Biochemist: The target is a cyclic nucleotide-binding domain-containing protein from Zoogloeaceae: MDQTRVAQLQAMAIFGGVRGDVLELLDTQSREMSREAGEFFVREGEAGDLLYVLLEGQVEVIKAFPSGPRRLRCLGPGDCFGEMALMDMSRRSASVRALSACRALEIPAAGLLRVYERDVEQFALLEMNMGREVSRRLRETDAHLFDPPHGAE

The starting nanobody, numbered sequentially along its chain, is: QVQLVESGGGLVQAGGSLRLSCTASGRYDRQLNMAWFRQAPGKERDRVSAIFSFFNFTWYHDSVKGRFTISRDNAKNTVYLQMNSLKPEDTAVYYCAALFLLSTPSPKLKHYWGQGTQVTVSS

Modelled complex:
């Protein structure tokens, strides 16, 4: 792995402070995936144990409601998705669709386990980086859920 | 600020059991990962076990696998270390640690330590 790729990954919140040799290990355990605009990385209700880290492009997170599908948020480079299935082995809670041409790093649970086996301190850093990002998103989502209903005007 | 309160150490005969407890203040910290370390006289402090909240993983040093069990009561922000089949070589000061991220300018892992509790295993 060259130093440009290491620096790119380390600039992402979930990889902040992670050593280059650990990023190299994780990268070898992972796949790079591409999607065209309109294509899905994950669909709501599917089983999955893959974590995605967006490298390029924009995606939208969509959830089905009785009134129709709604966009919950958009994600850009450095953002991760699919992490909830890793936490409790549940089905995908939302769909993620590309808004543009996208590249993402697809990290299996087994890849994270290889980091854990090699260096438990670095695994802890990854785990806590991701936990912080998920907590940030939950707080943002909670704020939106408490907003008044739209459309009266 | 994290504060850690440890208890449960003591003197026990070989083959016996002890249960250590560690309660953390600041239950608003949703990233609270905990670990147990031990330090025998003249030795480095060694990681014994850890419990991770986000991935729901536990970790054990090879020397304690099958004998020690880490567990958590999230309602109380308390982590336990059940130590069974104790051996004289388990004699050490046991330290609870809370793992914390310093977020500037890049994240760094920091351990907040308890004061330690003595475990002594006699033959």
């Amino acid at each position: 792995m060259d130093q440009t790729r290491v620096a790119q990954l380390q600039a992402m919140a979930i990889f902040g402070g992670v050593r280059g040799d650990v990023l190299e290990l994780l990268d070898t355990q992972s796949r790079e995936m591409s999607r065209e605009a309109g294509e899905f990385f994950v669909r709501e209700g599917e089983a999955g144990d893959l974590l995605y880290v967006l490298l390029e492009g924009q995606v939208e997170v969509i959830k089905a409601f009785p009134s129709g599908p709604r966009r919950l948020r958009c994600l850009g480079p450095g953002d991760c998705f699919g992490e909830m299935a890793l936490m409790d082995m549940s089905r995908r809670s939302a769909s993620v669709r590309a808004l543009s041409a996208c590249r993402a790093l697809e990290i299996p649970a087994a890849g994270l386990l290889r980091v854990y086996e090699r260096d438990v301190e670095q695994f802890a850093l990854l785990e806590m980086n991701m936990g912080r990002e998920v907590s940030r998103r939950l707080r943002e989502t909670d704020a939106h859920l408490f907003d008044p209903p739209h459309g009266a005007e | 600020q994290v504060q850690l309160v440890e208890s449960g150490g003591g003197l026990v005969q070989a083959g016996g059991s002890l249960r250590l407890s560690c309660t953390a203040s600041g239950r608003y910290d949703r990233q609270l990962n905990m670990a147990w370390f031990r330090q025998a006289p003249g030795k480095e402090r060694d990681r014994v076990s850890a419990i991770f909240s986000f991935f729901n993983f536990t970790w054990y040093h090879d020397s304690v696998k099958g004998r020690f069990t880490i567990s958590r009561d999230n309602a109380k922000n308390t982590v336990y270390l059940q130590m069974n089949s104790l051996k004289p070589e388990d004699t050490a000061v046991y330290y609870c640690a809370a793992l914390f991220l310093l977020s500037t300018p890049s994240p760094k892992l920091k351990h907040y330590w308890g004061q330690g509790t003595q475990v002594t295993v006699s033959s």

Structural biologist: Every structure and outcome here is a computed prediction, not a laboratory measurement.

Biochemist: What does Q31->Y do in the binder's CDR1?

Structural biologist: Predicted affinity is essentially unchanged. The glutamine has no consistent partner, while the tyrosine rests against target G131 and S135. That added contact apparently contributes little, and the starting design remains the template, the best design so far.

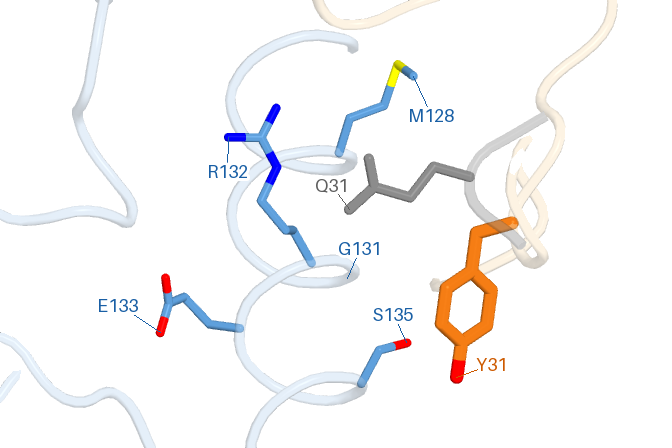
Q31->Y near target G131 and S135, with the old side chain gray, the new one orange and target residues blue. Only one of the repeated predictions is pictured each time, with dashes for its possible hydrogen bonds; the discussion ignores those that don't recur across predictions.

Biochemist: And S106->Q in CDR3?

Structural biologist: There is no appreciable predicted gain or loss. Serine only grazes target G17, whereas the longer glutamine lies against it and hydrogen-bonds to its backbone. Such a bond may simply replace one with water. The template keeps serine.

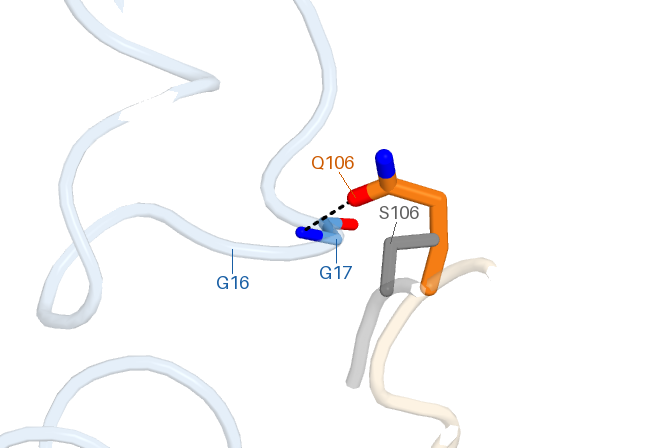
S106->Q beside target G16 and G17.

Biochemist: What about F55->N in CDR2?

Structural biologist: Predicted affinity is lower, so phenylalanine stays. Its ring nestles among target L86, L112, F123, E127 and M130, and its backbone hydrogen-bonds to E127. With asparagine, the binder has no reliable placement. A small polar amide is probably a poor filler for this largely hydrophobic pocket.

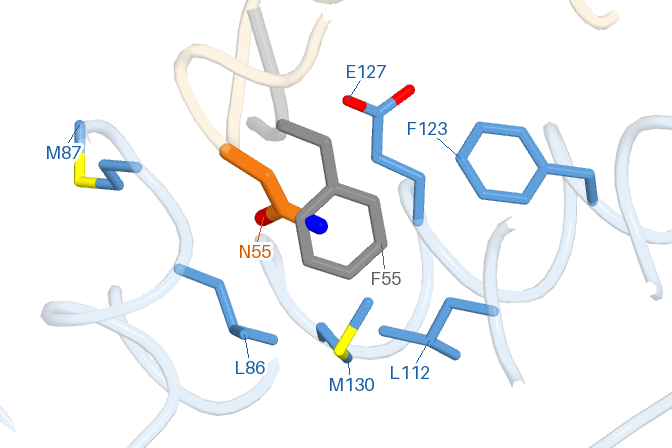
F55->N among target L86, L112, F123, E127 and M130.

Biochemist: How does F57->W fare, in the same loop?

Structural biologist: Predicted affinity holds about level. Phenylalanine contacts target Y116 and F123; tryptophan keeps F123 but exchanges Y116 for L112 and L113. It looks like an even trade of hydrophobic surface, and the template is unchanged.

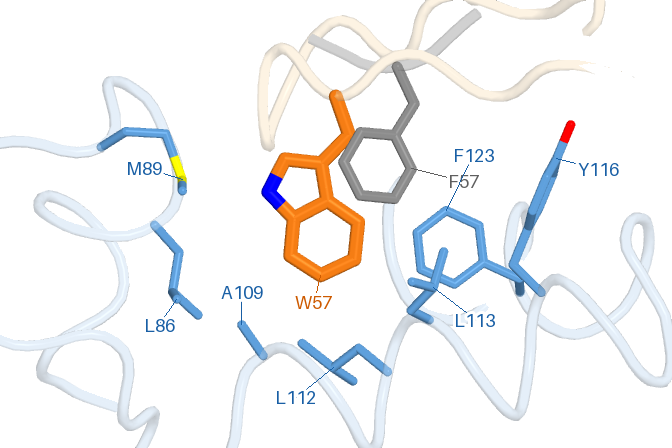
F57->W near target L112, L113, Y116 and F123.

Biochemist: Back in CDR1, what happens with N33->F?

Structural biologist: It brings a large predicted gain and becomes the template. Asparagine hydrogen-bonds to target E127 and contacts M128, while the new ring only brushes V120, F123, A124 and E127. However, the whole binder shifts. Its framework R47 gives up a salt bridge to target E121, settles against Y116 and hydrogen-bonds to the backbones of Y116 and E117. Binder F52 leaves target V120 and A124. The benefit probably comes from this reseating more than from the ring's own contacts.

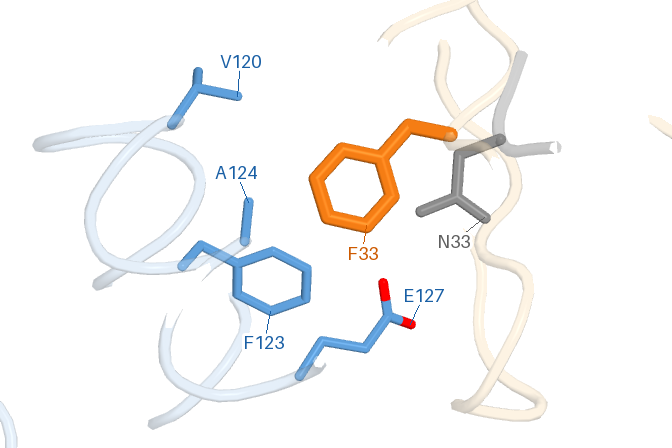
N33->F near target V120, F123, A124 and E127, with the old binder laid onto the new pose.

Biochemist: Suppose F54->Q and W59->L go into CDR2 together?

Structural biologist: Predicted affinity is much lower, and neither is kept. In the template, binder F54 covers target M87, E127, M130, G131 and V134. Binder W59 lies along target L113, Y116 and E117, hydrogen-bonding to E117. The variant cannot be placed with confidence. Both mutations remove broad aromatic surfaces, but their effects can't be separated.

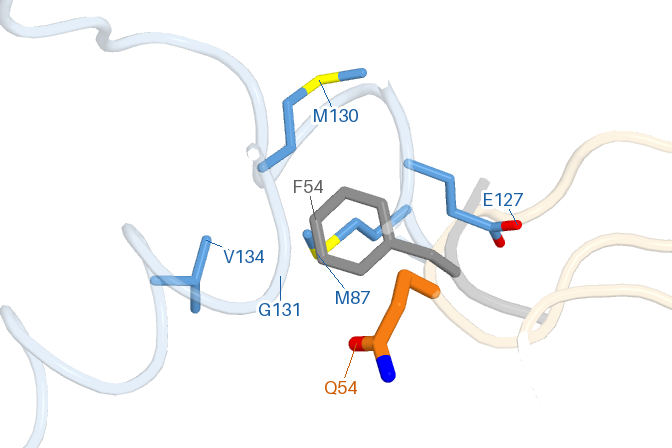
F54->Q near target M87, E127, M130, G131 and V134.

Biochemist: And F52->W with F55->R, also in CDR2?

Structural biologist: The pair gives a large predicted loss, so the template stands. Binder F52 now sits against target L113, Y116 and F123, and binder F55 occupies the neighboring pocket by L86 and L112. No dependable pose emerges for the variant. Tryptophan may crowd its site, and arginine would bring charge into oily surroundings; either could be responsible.

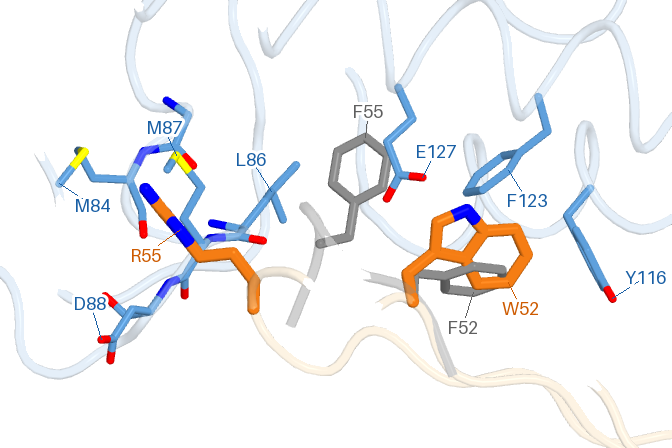
F52->W and F55->R near target L86, Y116, F123 and E127, with the variant laid onto the template's pose.

Biochemist: What does L101->V change in CDR3?

Structural biologist: Predicted affinity barely moves. Leucine reaches target A124, L125 and M128, but the shorter valine reaches only M128. A backbone hydrogen bond to target E127 passes from binder F55 to S53, and binder L109 loses its backbone bond to target E121. The extra reach seems dispensable, though the template retains leucine.

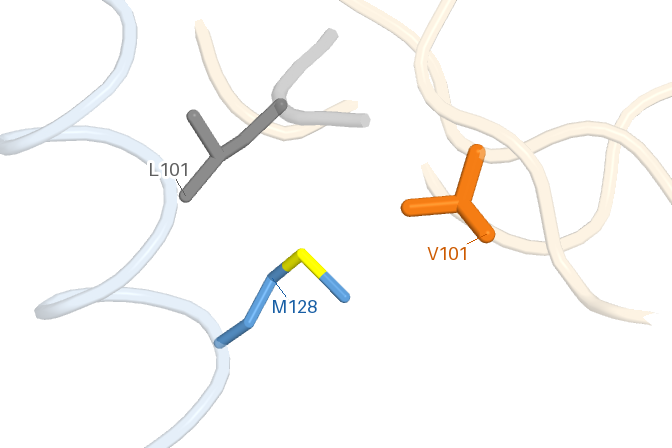
L101->V beside target M128, with the old binder laid onto the new pose.

Biochemist: What about F52->Y alone?

Structural biologist: Predicted affinity falls sharply, and the mutation is dropped. Phenylalanine fits against target L113, Y116 and F123, yet adding just a hydroxyl leaves the binder's position uncertain. The site may lack room for that group, or a hydrogen-bonding partner for it.

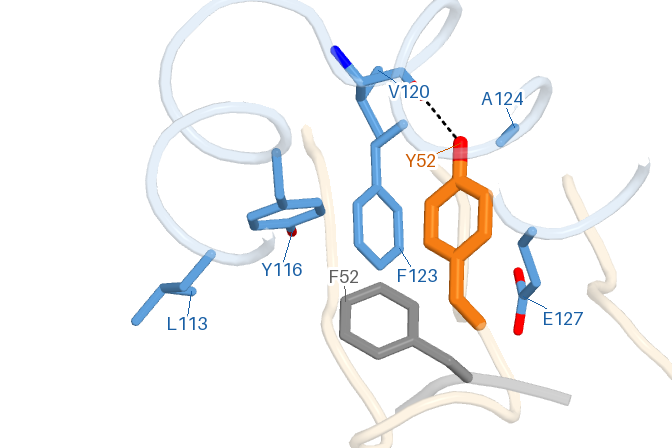
F52->Y among target L113, Y116, F123 and E127.

Biochemist: And F52->L with T58->S, both in CDR2?

Structural biologist: That is a large predicted loss, with neither carried forward. The variant has no trustworthy pose. Binder T58 only skims target L113, whereas F52 is well engaged with L113, Y116 and F123. I suspect the missing ring, although this step doesn't isolate it.

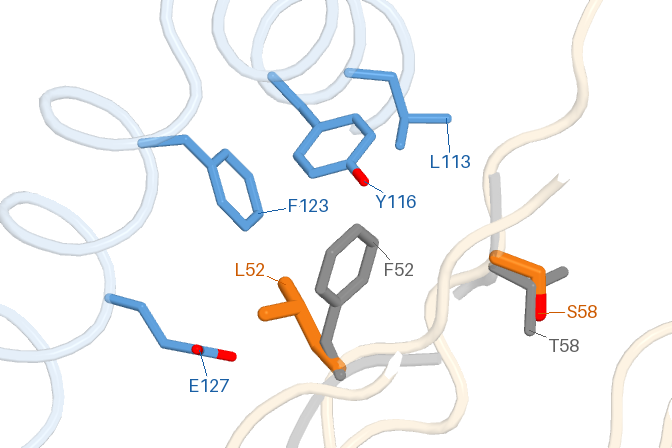
F52->L and T58->S near target L113, Y116 and F123, with the variant laid onto the template's pose.

Biochemist: How does N56->A turn out in that loop?

Structural biologist: Predicted affinity is higher, making this the template. Asparagine hydrogen-bonds to the backbone of target A85 and contacts L86 and M87. Alanine gives those up, keeps the backbone-to-backbone bond with L86, and tucks against D88 and M89. A small side chain may let the loop sit more comfortably, with no amide to strip of water. Elsewhere, binder L32 meets target M128, and binder S53 and H111 gain hydrogen bonds to target E127 and E121, respectively. Binder F55 loses its bond to E127, and CDR3 sheds some packing.

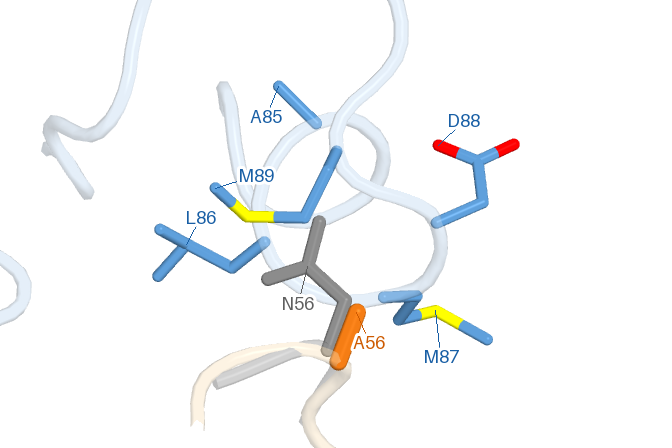
N56->A beside target A85, L86, M87, D88 and M89.

Biochemist: What does T58->I do on its own?

Structural biologist: It lowers predicted affinity, so threonine stays. Either residue makes only glancing contact with target L113, and binder F57 even gains contact with target F123. The contacts don't explain this loss.

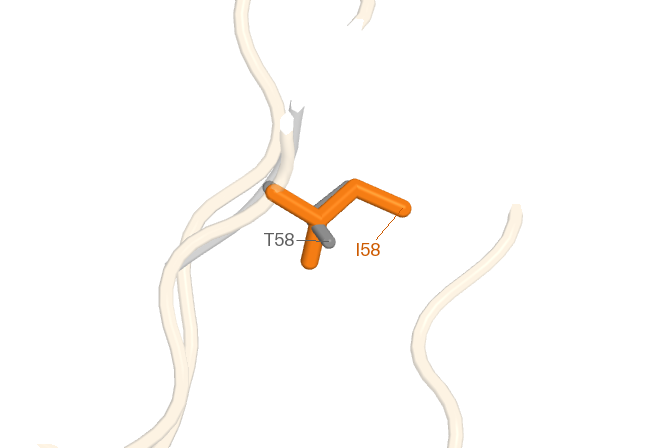
T58->I, with no target residue close enough to be drawn.

Biochemist: What about F33->D in CDR1 together with L109->F in CDR3?

Structural biologist: Together they give a predicted gain and form the new template. Binder F33 had come to rest on target Y116 and V120; aspartate instead sits near E127, where like charges should repel. At binder position 109, leucine contacts target E121 and M128, while phenylalanine spreads over E121, A124 and L125. Binder S53 adds a hydrogen bond to target E127, and binder F57 and L99 pick up target F123 and E121, respectively, though binder R47 loses its bond to the target's Y116 backbone. Better packing may outweigh the repulsion, but neither mutation can be credited alone.

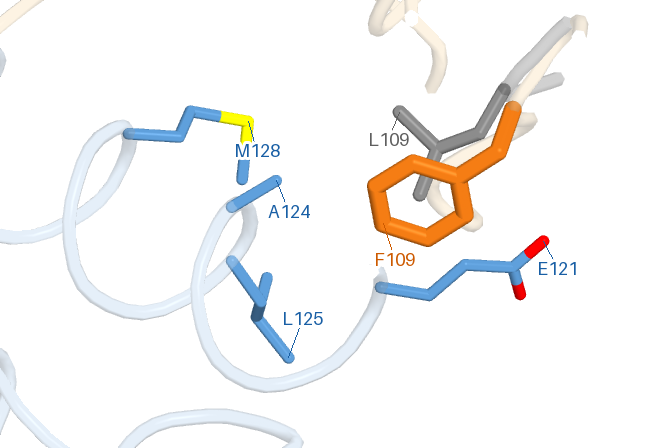
L109->F near target E121, A124, L125 and M128.

Biochemist: And F52->G with F55->L in CDR2?

Structural biologist: Predicted affinity is far lower, and the template keeps both rings. Glycine abandons target L113, Y116 and F123, merely grazing E127. Leucine holds F123 and E127, adding M130 and a backbone bond to E127, but misses L86 and L112. Binder F57 also slips from target A109 and L112 toward Y116, and binder W59 leaves target L113. The aromatic cluster seems to loosen as a whole.

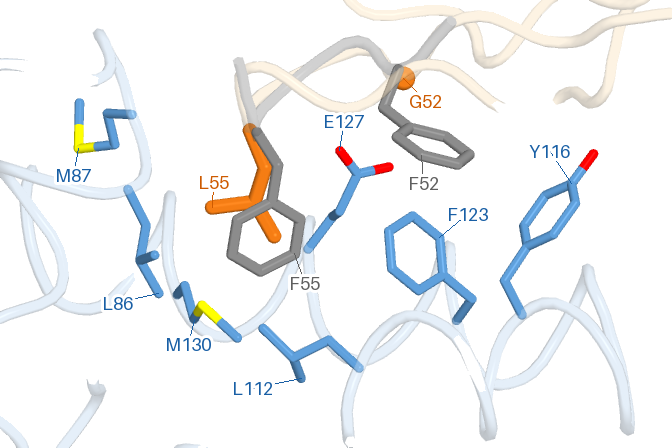
F52->G and F55->L among target L86, L112, Y116, F123, E127 and M130.

Biochemist: What happens with F52->V alone?

Structural biologist: The predicted loss is large, so it isn't kept. Valine still contacts target Y116 and F123 but no longer reaches L113. Alongside the tyrosine result, this suggests that being hydrophobic or aromatic isn't enough: the site seems to need phenylalanine's particular shape.

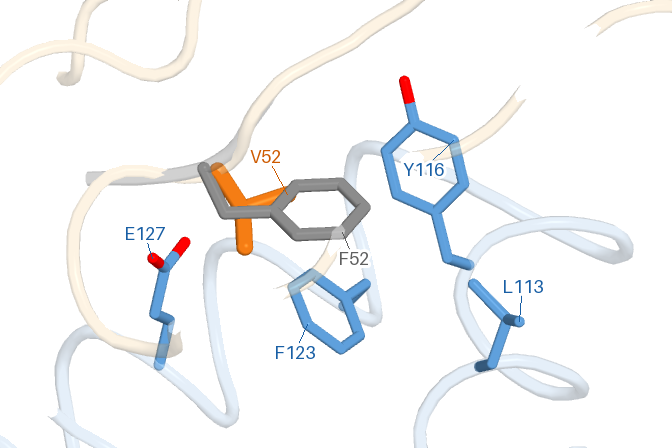
F52->V near target L113, Y116 and F123.

Biochemist: Which design is best overall?

Structural biologist: The one carrying N33->D, N56->A and L109->F, with a confidently modelled interface and much higher predicted affinity than the start: QVQLVESGGGLVQAGGSLRLSCTASGRYDRQLDMAWFRQAPGKERDRVSAIFSFFAFTWYHDSVKGRFTISRDNAKNTVYLQMNSLKPEDTAVYYCAALFLLSTPSPKFKHYWGQGTQVTVSS

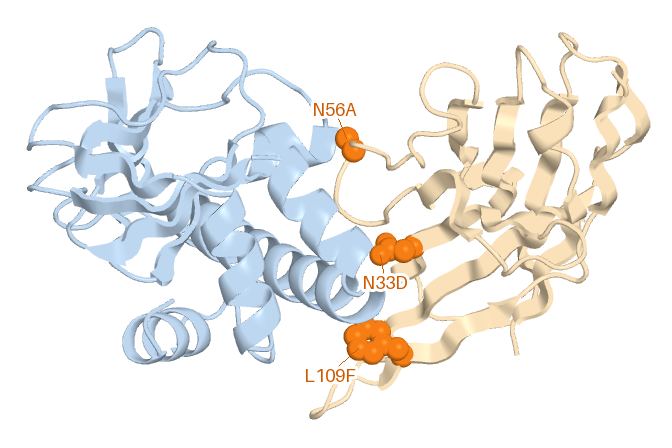
The final complex, with the target pale blue, the binder pale orange and side chains that differ from the start as orange spheres.

Biochemist: So what does this target want from a binder?

Structural biologist: The predictions favor an aromatic CDR2 against the target's hydrophobic helical surface. Binder F52 meets target L113, Y116 and F123, and binder F55 fills the pocket by L86 and L112. Binder F54 and W59 flank them, though they were only changed together, and position 57 accepts phenylalanine or tryptophan. Alanine is favored at binder 56, with its backbone bonded to target L86. Binder S53 and H111 supply hydrogen bonds to target E127 and E121, and binder R47 engages target Y116. Phenylalanine at binder 109 and aspartate at 33 are supported only as a pair.

The predictions argue against replacing binder F52, putting a small polar residue at 55, or using isoleucine at 58. Extra contacts at binder 31 and 106 bring no clear predicted benefit.